Shaping a minibinder against a DUF6968 protein

The target, a DUF6968 domain-containing protein from Pseudoduganella: MGTPIVSRDCQVQAPEGPAFFTRVGVQQPVQKDGKWWECKLSLPGILEDDRVAFGVDEWDALQAGMQLVWIELDHKAKTGWQFSWWNGETTDVDQLLPQWGRELRPC

The starting binder, 77 residues long: SDPRVKFYAKLLLKLLKEYGIPEKLSQELVNALIEKKASARKVRHVFLYFQVLAGEKVSKEEMKREVREAIRIVRAQ

Backbone model:
Amino acid sequence: MGTPIVSRDCQVQAPEGPAFFTRVGVQQPVQKDGKWWECKLSLPGILEDDRVAFGVDEWDALQAGMQLVWIELDHKAKTGWQFSWWNGETTDVDQLLPQWGRELRPC
Amino acid sequence: SDPRVKFYAKLLLKLLKEYGIPEKLSQELVNALIEKKASARKVRHVFLYFQVLAGEKVSKEEMKREVREAIRIVRAQ
Repeated sequence: MGTPIVSRDCQVQAPEGPAFFTRVGVQQPVQKDGKWWECKLSLPGILEDDRVAFGVDEWDALQAGMQLVWIELDHKAKTGWQFSWWNGETTDVDQLLPQWGRELRPC
Repeated sequence: SDPRVKFYAKLLLKLLKEYGIPEKLSQELVNALIEKKASARKVRHVFLYFQVLAGEKVSKEEMKREVREAIRIVRAQ
């Protein structure tokens, strides 16, 4: 698991588990085969492996990575995970990661 | 046209094919996105959404259900 270049501290709690602090973010995009770009996530304690977003260039891959963080956390929220700001104030994924994940969300 | 649209549409079709989703159903989703002139950001979100579900190893039946729901949502916009 690599070091994120952009991250956000938060508290998370799995269903029926203890709350814990983590830092969610994205790692530096890297070019694959001289063609597309990949952006690995960093979601310690939430997912055991780094998920990967894809882009046509470095900029696109970074944006895709931040969007993928939102989608991964939104999926966890739907299964019962809860999220709080680093100071413990309860929040939701939209407030934690605004403007990255509204395209398919049910109203 | 925005080159990201084709890029993510191709990734979406490949992902769903590898998951065993009938091509006709997968193409219906892409067609809905094209019909509604979905932005590159929207097409990317759809692909990433299914990438998350694939990473969670949901059943093929659940994935098909999700594809049908995505078509409904896209068409309702």

The site combines a target strand carrying Phe54, a helical face running from Asp60 to Lys76, and the tail around Leu104. The binder's first helix lies against Phe54 and Asp60, while its third follows the helical face and meets the tail. All structures and outcomes here are computed, with nothing measured. Each trial alters the best design so far, called the parent.

Trial 1, Tyr49Ile + Gly55Phe, lowers predicted affinity. Position 49 shifts from target Leu104 to Pro106, and Phe55 settles against target Asp49 and Arg51. Elsewhere, binder Arg41, His45 and Leu48 lose contacts, which may outweigh the gains.

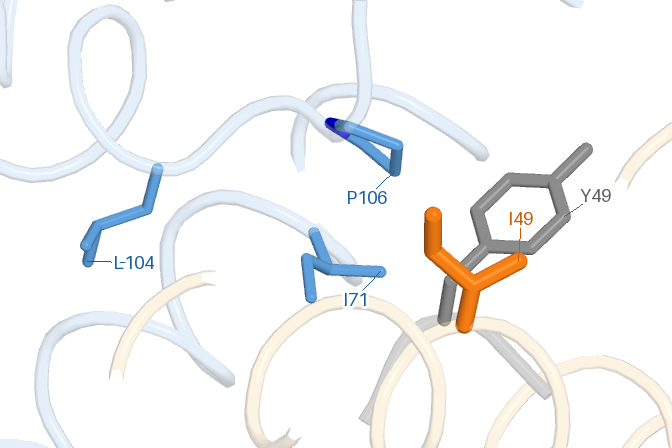
Tyr49Ile, old side chain gray and new orange, with target Ile71, Leu104 and Pro106 in blue. These views use one predicted model apiece and draw its polar contacts as dashes; the text counts only contacts that most of the models share.

In trial 2, Leu11Tyr + Arg41Ser, the modelled interaction gets weaker. Tyr11 gives up leucine's packing against target Phe54. Short, neutral Ser41 loses arginine's salt bridge to target Glu103 and hydrogen bond to the Gln99 backbone. Either loss could be responsible.

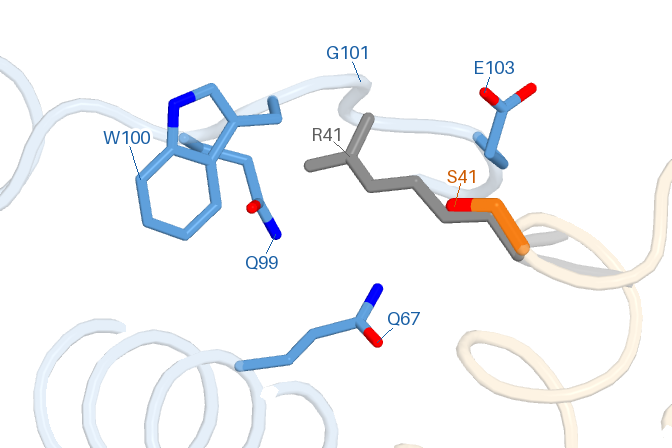
Arg41Ser with target Gln67, Gln99 and Glu103.

Trial 3, Lys42Arg + Phe50Met, is expected to enhance affinity and becomes the parent. Lysine's hydrogen bond to the target Glu103 backbone disappears, Arg42 only grazes target Pro106, and neither residue at 50 has a lasting target contact. The contacts do not explain the gain.

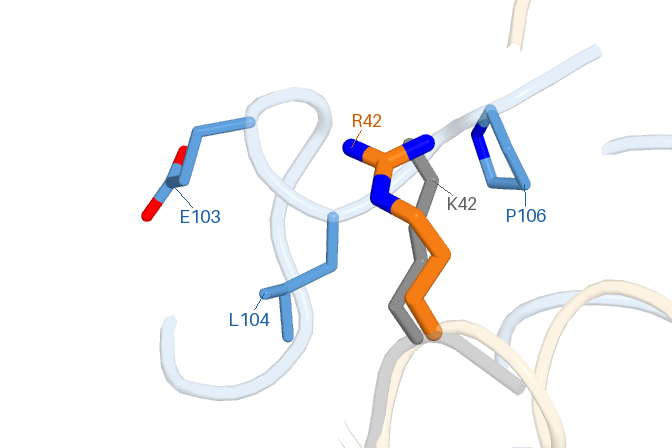
Lys42Arg with target Glu103, Leu104 and Pro106.

With Phe47Ile + Tyr49Leu in trial 4, predicted affinity is much lower. Position 47 lets go of target Phe54, position 49 leaves target Cys107, and binder Tyr8 also loses packing. The smaller side chains may lack the reach of the rings.

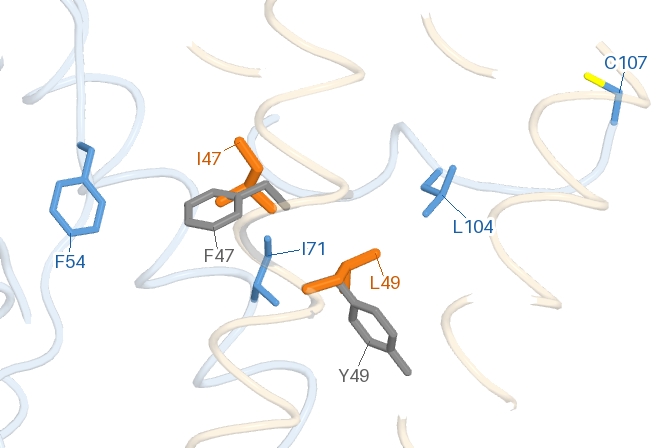
Phe47Ile + Tyr49Leu with target Phe54, Ile71, Leu104 and Cys107.

Trial 5 brings Tyr49Trp + Val52Asn, and the modelled interface deteriorates. Position 49 trades target Cys107 for Leu104, while Asn52 keeps valine's neighbours and adds a hydrogen bond to target Glu72. The cost may lie in packing lost by binder Arg44 and His45.

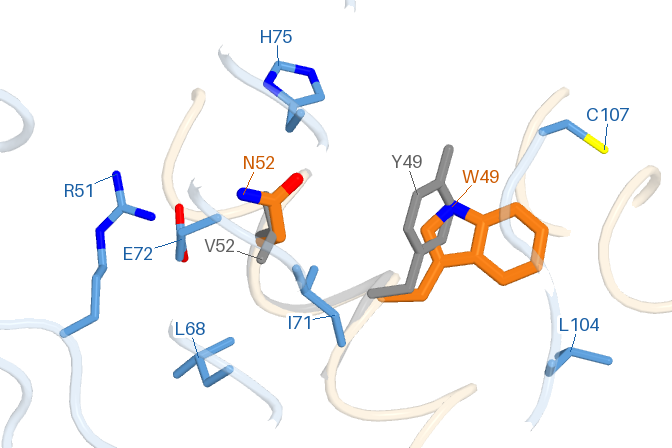
Tyr49Trp + Val52Asn with target Glu72, Leu104 and Cys107.

Trial 6, Arg4Leu + Arg44Lys, is predicted to bind far more weakly. Leu4 stays on target Val56 but leaves Asp60. Lys44 keeps the salt bridge to target Asp60, yet loses the Gln67 hydrogen bond and Gln63 packing. Arginine's broad tip may link partners that lysine cannot.

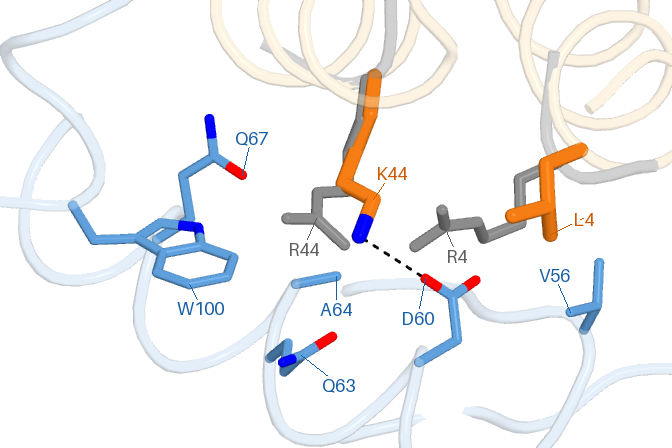
Arg4Leu + Arg44Lys with target Val56, Asp60, Gln63 and Gln67.

In trial 7, Arg42Tyr + Leu48Gln, the modelled interface improves, and both changes carry forward. Tyr42 only brushes the target's tail. Gln48 retains leucine's packing against target Leu68 and Ile71 and adds hydrogen bonds to Gln67 and the Ala64 backbone. Matching this partly polar surface plausibly helps, though the change is not tested alone.

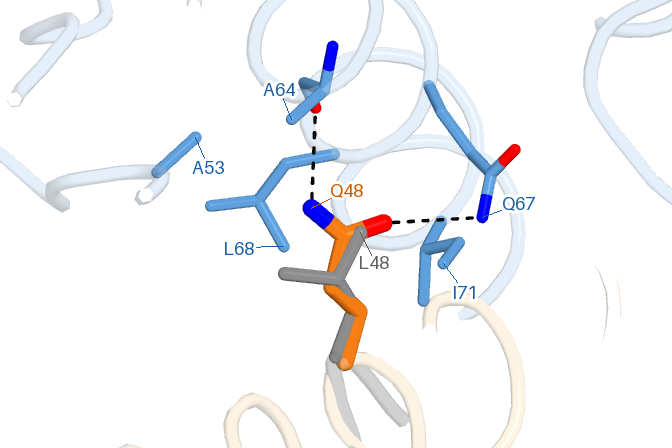
Leu48Gln with target Ala64, Gln67, Leu68 and Ile71.

Trial 8, His45Asn + Glu56Leu, is expected to reduce affinity sharply. Without the histidine ring, position 45 keeps target Leu104 but loses Ile71 and Gly101. Leu56 still rests on target His75, but has no charge to sustain the salt bridge with Arg51.

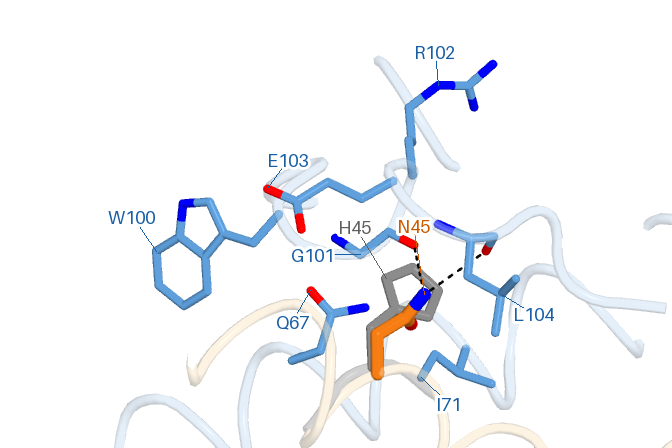
His45Asn with target Ile71, Gly101 and Leu104.

For Arg41Lys + Arg44Met in trial 9, predicted affinity is lower. Lys41 preserves the salt bridge to target Glu103 but drops the hydrogen bond to the Gln99 backbone. Met44 touches target Ala64 without arginine's bonds to Asp60 and Gln67, suggesting that packing alone is a poor substitute.

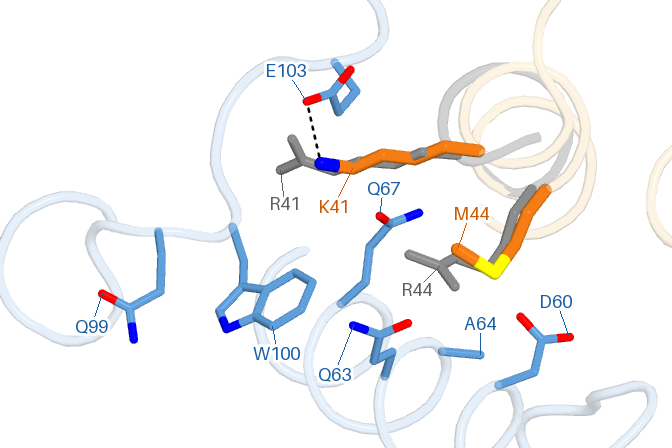
Arg41Lys + Arg44Met with target Asp60, Gln67, Gln99 and Glu103.

Trial 10, Tyr49Lys + Val52Met, leaves predicted affinity about the same, so the parent stays. Lys49 skims target Ile71 as tyrosine does, and Met52 takes over valine's contacts with target Ile71, Glu72 and His75.

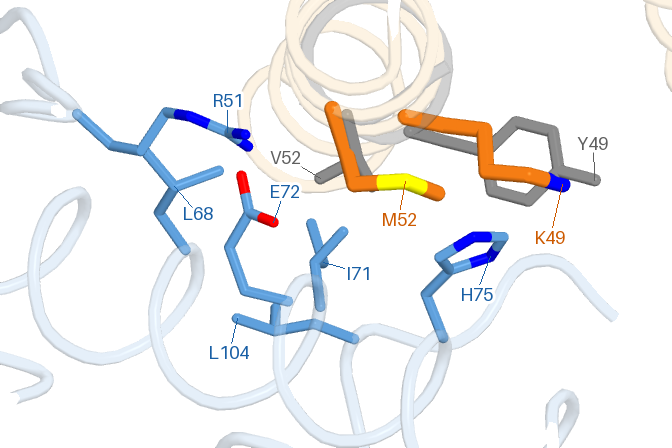
Tyr49Lys + Val52Met with target Ile71, Glu72 and His75.

Tyr8Met + Gly55Gln weakens the modelled interaction in trial 11. Met8 still meets target Phe54 but, lacking a hydroxyl, loses the hydrogen bonds to its backbone and to Asp60. Binder Arg4 also loses its salt bridge. A new hydrogen bond from Gln55 to target Arg51 apparently fails to compensate.

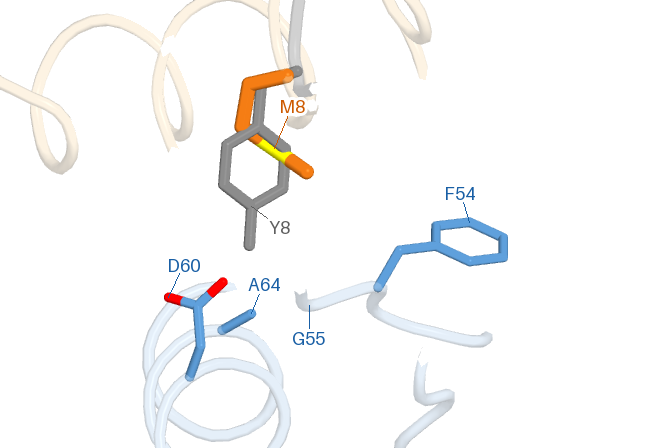
Tyr8Met with target Phe54 and Asp60.

In trial 12, Phe47Trp + Glu56Lys, the modelled interface deteriorates badly. Trp47 remains against target Phe54, but binder Tyr8 loses its packing there, perhaps through crowding. Lys56 gains a hydrogen bond to target His75, while its reversed charge removes the salt bridge to Arg51.

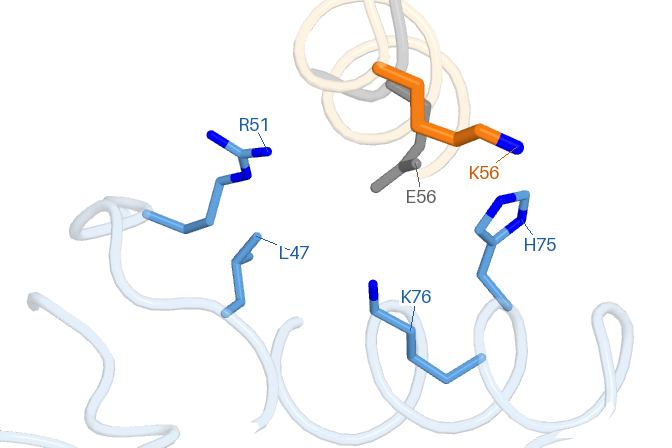
Glu56Lys with target Arg51, His75 and Lys76.

Trial 13, Arg4Leu + His45Ile, is predicted to bind much more weakly. Leu4 forfeits the salt bridge to target Asp60, and Ile45 exchanges target Ile71 and Gly101 for Gln67 and Glu103. Arg4Leu also features in the steep drop of trial 6, which casts suspicion on it without isolating it.

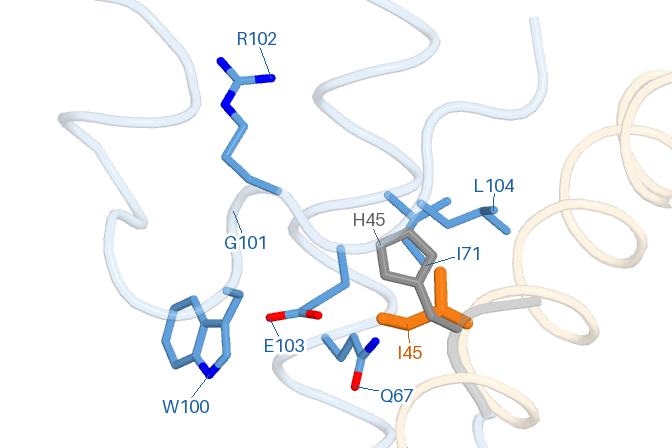
His45Ile with target Gln67, Ile71, Glu103 and Leu104.

With Phe7Met + Glu56Trp in trial 14, predicted affinity is far lower. Met7 loses phenylalanine's contact with target Trp36. Trp56 spreads over target His75, Lys76 and Thr79 but sacrifices the Arg51 salt bridge, a loss shared by every replacement of binder Glu56.

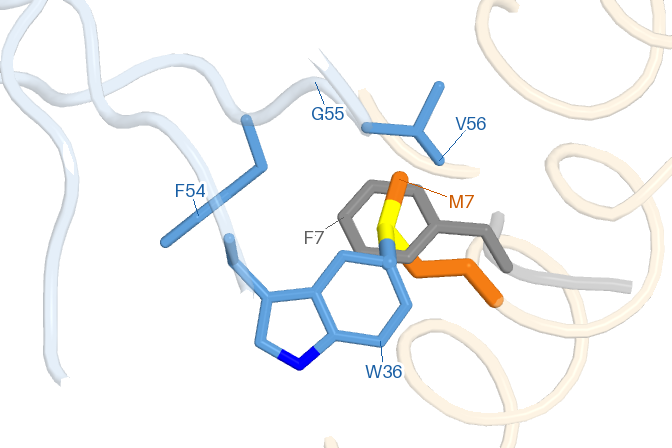
Phe7Met with target Trp36, Phe54, Gly55 and Val56.

Trial 15, Tyr42Arg + Val52Met, strengthens the modelled interaction and becomes the parent. Where tyrosine makes only glancing contact, Arg42 lies against target Leu104 and hydrogen-bonds to its backbone. Met52 keeps valine's partners, while binder His45 gains a hydrogen bond to that same backbone, and binder Gly55 gains one to target Arg51. Since Val52Met also appears in the neutral trial 10, the benefit may depend on the combination.

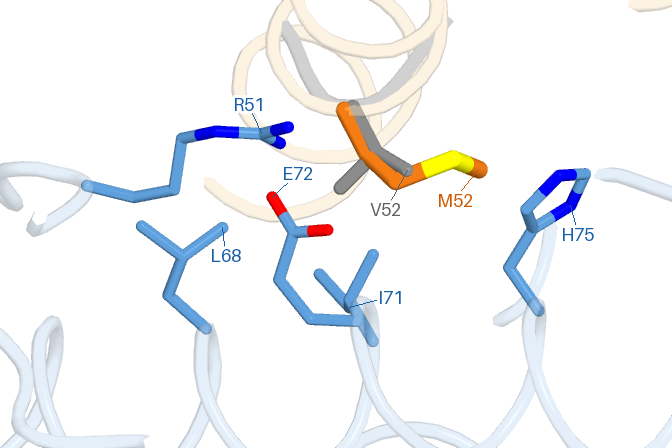
Val52Met with target Ile71, Glu72 and His75.

Trial 16, Leu11Arg + Gly55Asn, is expected to reduce affinity. Arg11 keeps leucine's contact with target Phe54 but brings charge to a hydrophobic patch. Asn55 leans on target Arg51 without glycine's backbone hydrogen bond. Either could account for the drop.

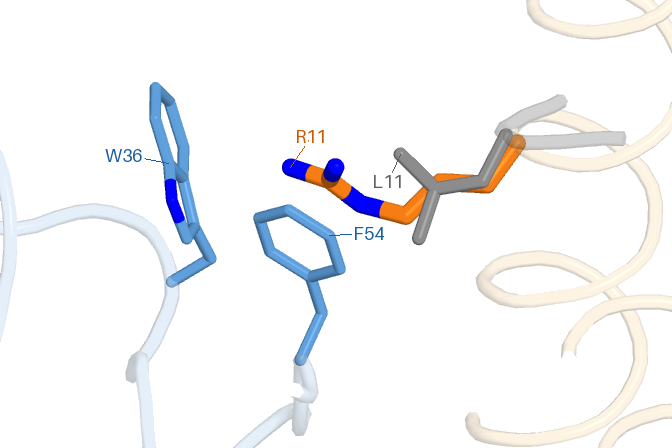
Leu11Arg with target Trp36 and Phe54.

The best design overall comes from trial 15: SDPRVKFYAKLLLKLLKEYGIPEKLSQELVNALIEKKASARRVRHVFQYMQMLAGEKVSKEEMKREVREAIRIVRAQ

It carries Lys42Arg + Leu48Gln + Phe50Met + Val52Met and is predicted to bind far more tightly than the starting binder, with a confidently modelled interface.

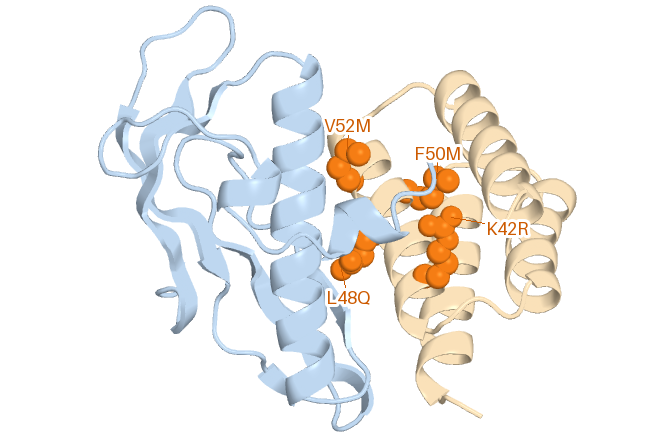
The final complex, target pale blue and binder pale orange, with side chains that differ from the start as orange spheres.

Because the changes come in pairs, preferences at single positions are inferences. On the binder's first helix, the predictions favor aromatic Phe7 and hydrophobic Leu11 over target Phe54, with positive Arg4 and the Tyr8 hydroxyl engaging target Asp60.

On the third helix, they favor Arg44 linking target Asp60 and Gln67, the Phe47 ring against target Phe54, and a side chain at 48 that both packs and hydrogen-bonds, as glutamine does. Binder Arg42 and His45 offer hydrogen bonds to the backbone of the target's tail, with binder Arg41 and Tyr49 packed alongside. Nonpolar Met52 covers target Ile71, while small Gly55 and acidic Glu56 hold target Arg51.

The predictions disfavor removing the charged partners of target Asp60 and Arg51, replacing the binder's rings at 7, 8, 45 and 47, and enlarging position 55. They favor designs that add hydrogen bonds while keeping the packing around target Phe54 and Ile71 intact.